The target is a bacterial lipoprotein. Its site combines an exposed stretch of β-strands with neighbouring loops and the chain's hydrophobic C-terminal tail.

Target sequence: MRSLPWFLLVAACGPADADGVATADVVGVRVTGDAGAYTFAVSVRSDETGCDRYADWWEVLSADGSLVYRRVLDHSHPGEQPFERDGGPVQIAADERVLVRAHLSPDGYGGEGMEGTVADGFVSIEPAPGFALDLATEPPLPAGCLF

Starting binder, an antibody Fv: VH: QVQLVQSGAEVKKPGSSVKVSCKASGGTFGKSATGWVRQAPGQGLEWVGSVNPKKGRTNYARKFQGRVTITADKSSNIAYMELTSLRFEDTAVYYCARAGDYYSDSSSGPDPAEMLVWGQGTTVTVSS VL: QSALTQPPSASGSPGQSVTISCTGTYNDVSFADSVSWYQQHAGKVPKLMIFEGRKLASGVPDRFSGSKSGNTASLTVSGLQAEDEADYYCSSVDDDGTTTVFGGGTKLTVL

Co-folded model of the target and the binder:
């Protein structure tokens, strides 16, 4: 039995991979209702540890980076991954292109989102770095983490 | 395992203030919000407010805005609720409540809300 | 004043099912996911039964269940037993979604 080369072990155990790449990812979008009043059921997978690091919202953005809808999350979900939470009404047309993404407290945006239209469905996307980062200060904002 | 022990009963005059303490023991502290709930004699539960330990944020019921201050001292594991300008209607049992702690080394641990813990209650009587 | 409406009383015979409603005014589908249910026997501290609308708290029998429809959450107690006689409170967010409120409570009588 021979061990792996040391340079492969070093690359696999980089310190940035342990805590520096914490994300909240949108891994599913399911939509019900009618245009102008959709209910979005959004599944999130996140590197949560409790109130110190948790997904504190998911949101729907228009193509120009404007906030359409935000589902603020009241607590962490370390024992429920992935988790799904409904939000609505989301006031968009069936053919309106939107991005659905999640935010991680305190790490911010940086995870996978899903992009598409209600009519055509949603596909996974890595949002461009820096896209609409200023939304992190736009209401509604979490009042805090209950647990 | 976690216990919340509250300070003893108080008799107060109208217009005065009361400060109720809630000490947590027997577990890991500082991660969960502490909430305060009161119950007047023969009445239902009424939420007073809470303090979130992460950012020290407070959230108060509208009827108590300006009269209540809720604080927490992480070093002593004591939360406080102070209510000022007391009225006869503030006569109640005051409870503190807190969710249990996470298994911080496991994402599959029990949900903290499954282990909600209440203090024994503190009777505050406002009487002239 | 409470933003959550509960019936003041409910009753049933042993073995029956009873449903207690909790209706809010917050116009977002997240309302029901924020609902918790508490049981309080006379002279005792409250006990959490259901959280996040449907999840059973630790040690609560599965004859207790939660459900939702629109701005209404419901607690159903099936297979009623004498020890289920208690006051039941819901809690959730107020009308603008910013603070926690309790419903007025429902006195459940087991006949």

H: and L: mark the binder's heavy and light chains, each numbered sequentially, and unprefixed residues are the target's. At the start, the heavy chain holds the tail around L146 and F147, while the light chain meets Y69, R71 and R85 to G88. All structures and binding changes here are computed predictions, not measurements. Each design is built on the reference, the best design so far, and compared with it.

The first design changes K to L at position H:31, S to A at H:32 and S to D at H:107. H:K31 grazes C51 and D52, H:S32 grazes L146 and F147, and H:S107 has no lasting contact. The variant's predicted bond with the target is weaker than the reference's. No reliable pose emerges, but removing a positive charge near D52 may contribute.

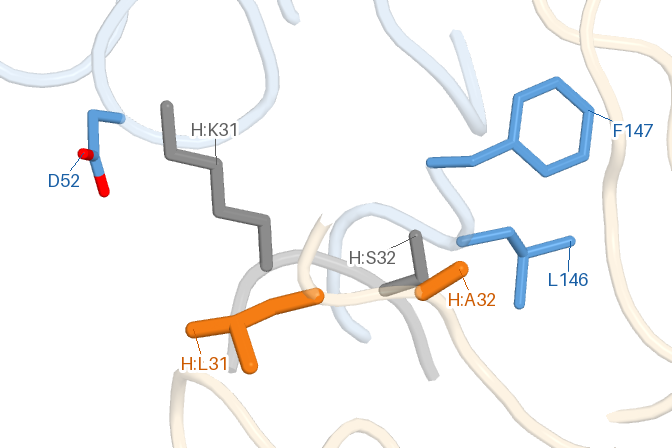
The edits S to A at H:32 and K to L at H:31 near D52, L146 and F147, with old side chains gray, new ones orange and target residues blue. Throughout, dashed lines are the polar contacts of just the one model drawn; the text counts only contacts that most of the models share.

Next come K to I at position H:54, whose lysine rests against D52, and P to D at H:112, whose proline makes no stable contact. The binder is predicted to hold on more loosely than the reference. Its placement is uncertain. Isoleucine probably suits the acidic D52 less well than lysine, and losing proline may loosen CDR-H3.

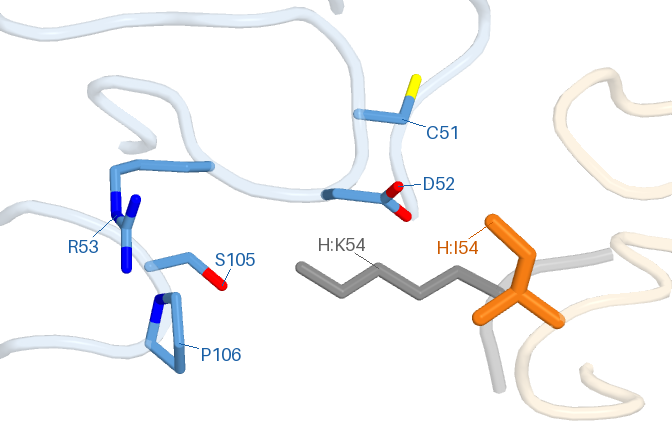
K to I at H:54, overlaid on the reference pose, with C51, D52 and P106.

Another design combines K to S at position H:54, S to H at L:34 and D to S at L:94. The lysine lies against D52, L:S34 brushes D74, and L:D94 has no persistent partner. In predicted binding, this set greatly underperforms the reference. The model settles on no pose. The charge beside D52 is again gone, and histidine may crowd D74.

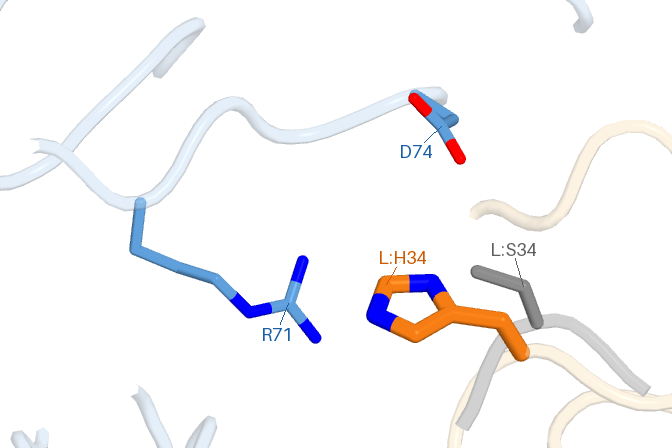
S to H at L:34, overlaid on the reference pose, with R71 and D74.

In CDR-H3, the next design changes G to Q at position H:109, D to F at H:111 and P to I at H:112. None of the old residues steadily touches the target. In silico, these edits should lower affinity sharply. There is no dependable pose, and contacts do not explain the loss. Glycine and proline may be setting the shape of this long loop.

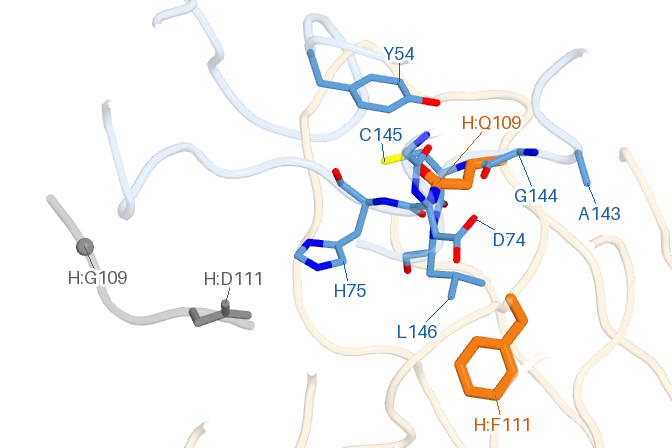
G to Q at H:109 and D to F at H:111, overlaid on the reference pose, with Y54, D74, H75 and L146.

The following edits are S to P at position H:107, P to L at H:112 and S to G at L:30. Of the old residues, only L:S30 has a regular contact, against R71. The modelled interaction loses much of its strength against the reference. The complex cannot be placed with confidence. Glycine removes the side chain beside R71, and moving a proline could reshape CDR-H3.

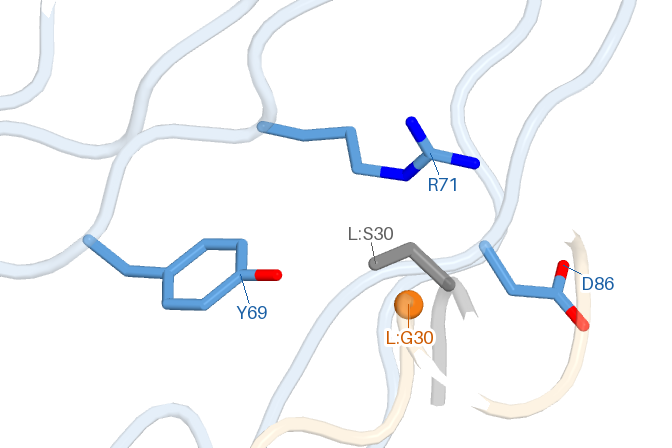
S to G at L:30, with Y69, R71 and D86.

Then come A to P at position H:33 and D to K at L:28. H:A33 lies against L146 and shares a backbone hydrogen bond with it, while L:D28 contacts and hydrogen-bonds to Y69. This variant's predicted bond is far weaker than the reference's. No trustworthy pose results. Proline has no backbone NH to donate, and lysine cannot accept a hydrogen bond as aspartate does, so both contacts may suffer.

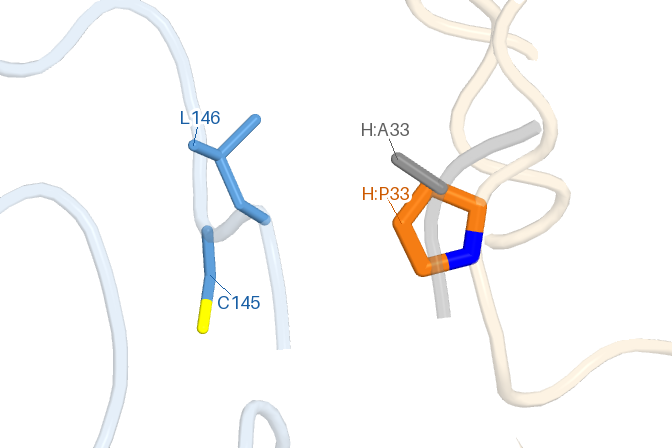
A to P at H:33, overlaid on the reference pose, with C145 and L146.

The next design changes P to Y at position H:112, A to P at H:113 and D to S at L:94. H:A113 sits against F147, and the other two have no firm contact. After these edits, the binder is expected to hold on much more loosely than the reference. Its pose is unresolved. Shifting the proline along the loop may disturb the backbone next to F147.

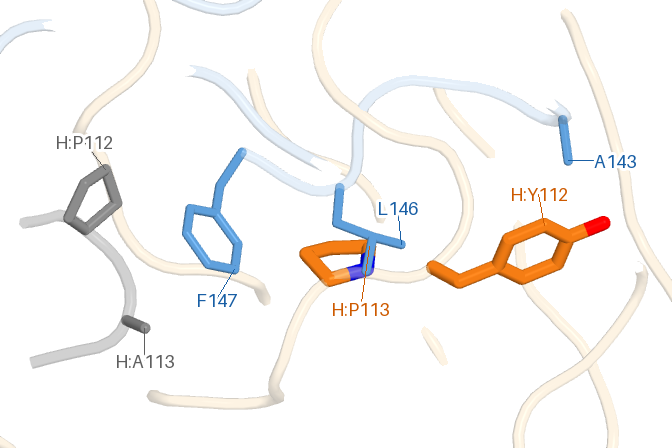
P to Y at H:112 and A to P at H:113, overlaid on the reference pose, with A143, L146 and F147.

P to Q at position H:112, which lacks a steady partner, is paired with S to Y at L:30, which adjoins R71. The pair falls far short of the reference in predicted binding. No clear pose is found. A small polar residue may fit best beside R71, but both substitutions at L:30 accompany loss of H:P112, which could account for either result.

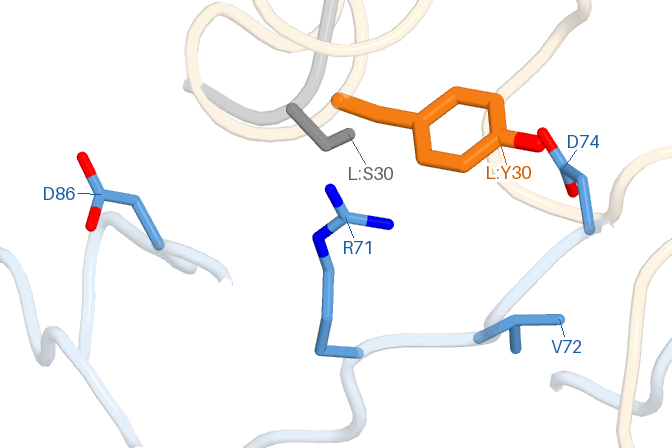
S to Y at L:30, overlaid on the reference pose, with R71, D74 and D86.

Another set is A to F at position H:33, N to F at H:59 and P to L at H:112. The alanine contacts L146, the asparagine skims A143, and the proline has no stable contact. By computation, the set should lower affinity greatly. The binder gets no convincing placement. Aromatic rings may be too bulky where the tail runs close to the heavy chain.

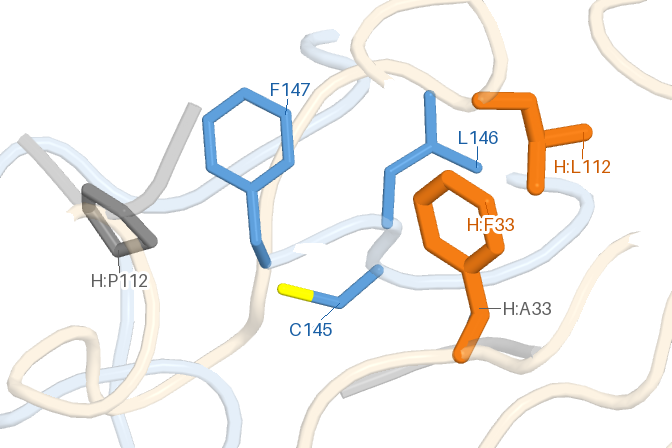
A to F at H:33 and P to L at H:112, overlaid on the reference pose, with C145, L146 and F147.

The next edits are M to S at position H:115 in CDR-H3 and T to S at L:98 in CDR-L3. Neither old residue has a lasting target contact. The modelled interaction gains a great deal of strength over the reference, and this design takes its place.

L:S98 hydrogen-bonds to the backbone of L141, and H:S115 lightly touches F147. H:E114 and H:L116 now pack against F147 in place of H:A113, and H:K55 reaches P106. The L:D33 salt bridge to R71 and the L:E52 hydrogen bond to H75 are lost. The smaller side chains may let the loops settle around the tail, though their effects cannot be separated.

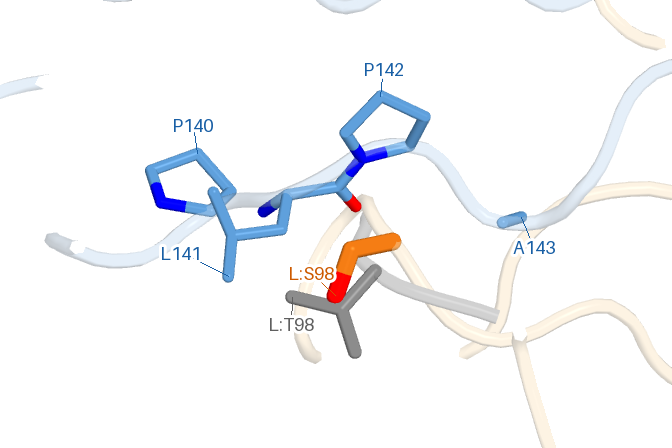
T to S at L:98, with the old binder overlaid on the new pose, near P140, L141, P142 and A143.

On this reference, a design changes T to I at position H:34, which has no regular contact, and G to D at L:97, which grazes V72 and P140. The variant's bond is predicted to be much weaker than the reference's. No reliable pose is available to explain this. CDR-L3 may need glycine's flexibility to turn.

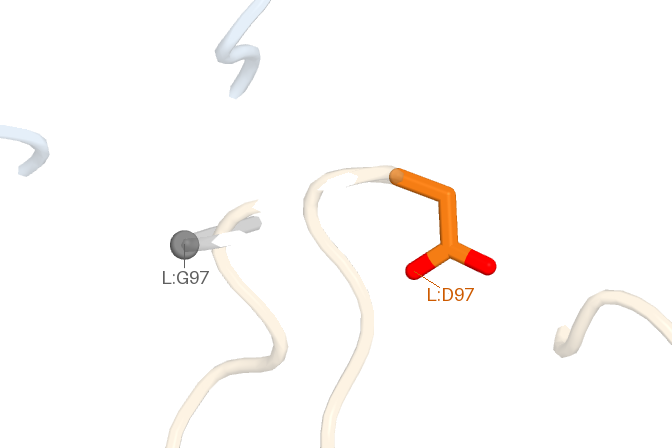
G to D at L:97, overlaid on the reference pose, with no target residue near enough to draw.

Next are F to Y at position H:29, V to L at L:93 and T to R at L:100. H:F29 has no steady contact, L:V93 brushes D74, and L:T100 brushes A143. The binder is predicted to hold on more tightly than the reference, so all three edits are carried forward.

L:R100 hydrogen-bonds to the backbone of G144 and lies against L146. L:L93 only skims A143, and H:Y29 still has no partner. The L:S98 bond to L141 disappears, as does an unfavourable approach of L:D33 to D86. Arginine's reach to the tail is a plausible source of the gain, but it is not tested alone.

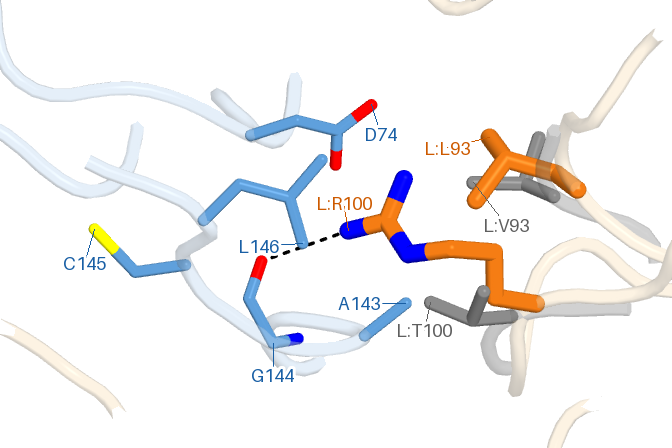
T to R at L:100 and V to L at L:93, with D74, A143, G144 and L146.

The following design changes A to P at position H:33 and S to H at H:115. In the current reference, the alanine rests on C51 and the serine just reaches F147. In predicted binding, the pair underperforms the reference. H:P33 only grazes C145 and L146, and H:H115 has no stable contact. H:K31 loses its contact with D52, and H:E114 its contact with F147. A rigid proline and a larger residue at H:115 may both hinder a close fit.

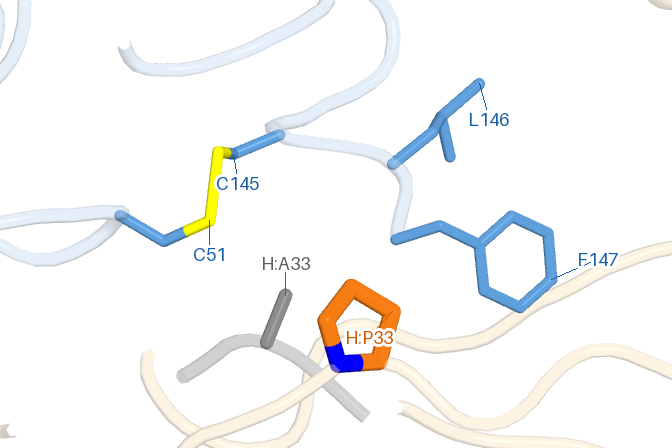
A to P at H:33, with C51, C145, L146 and F147.

Another design combines A to S at position H:33, K to V at H:55 and D to E at L:33. The old residues contact C51, lie against P106 and form a salt bridge with R71 (present again in this reference), respectively. In silico, the edits should raise affinity, and this design becomes the reference.

H:S33 hydrogen-bonds to the backbone of C145 and packs against L146. H:V55 keeps the P106 contact, and L:E33 keeps the salt bridge, although it nears the like-charged D86. H:N52 and H:N59 gain hydrogen bonds to the backbones of C51 and P142, H:P112 meets F147, and L:E52 loses a hydrogen bond to H77. Serine probably helps by adding a hydroxyl with little bulk, and valine suits a proline surface, but the credit cannot be divided.

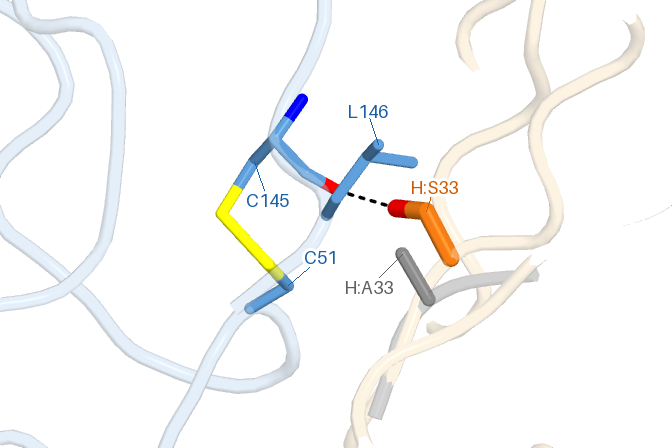
A to S at H:33, with C51, C145 and L146.

That design is the best overall, with a confidently modelled interface and much stronger predicted binding than the start. It carries H:Y29, H:S33, H:V55, H:S115, L:E33, L:L93, L:S98 and L:R100.

Final sequence: VH: QVQLVQSGAEVKKPGSSVKVSCKASGGTYGKSSTGWVRQAPGQGLEWVGSVNPKVGRTNYARKFQGRVTITADKSSNIAYMELTSLRFEDTAVYYCARAGDYYSDSSSGPDPAESLVWGQGTTVTVSS VL: QSALTQPPSASGSPGQSVTISCTGTYNDVSFAESVSWYQQHAGKVPKLMIFEGRKLASGVPDRFSGSKSGNTASLTVSGLQAEDEADYYCSSLDDDGSTRVFGGGTKLTVL

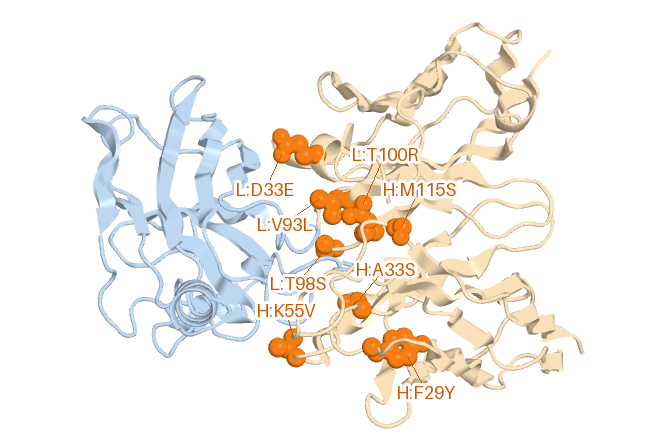
The whole final complex, with the target pale blue, the binder pale orange and side chains that differ from the start as orange spheres.

The predictions favor a binder that surrounds L146 and F147 with nonpolar surface, supplied here chiefly by H:W47, H:A99, H:P112, H:L116, L:L48 and L:F51. The exposed backbone at C145, C51 and P142 suits small polar partners: serine at H:33 and asparagine at H:52 and H:59. Lysines at H:31 and H:54 suit D52, and valine at H:55 suits P106.

On the light chain, the predictions favor L:D28 against Y69, L:V29 along D86 to G88, and complementary charges. L:E33 pairs with R71, L:E52 with R85 and L:K55 with E80, while L:R100 pairs with D74 in the final model.

They disfavor proline or a bulky ring at H:33, histidine at H:115, and replacing H:K54, H:P112, L:S30 or L:G97. Since edits always come in groups, these are cautions rather than isolated effects. Loop residues with little target contact also deserve care, because they appear in both the largest predicted gain and several large predicted losses.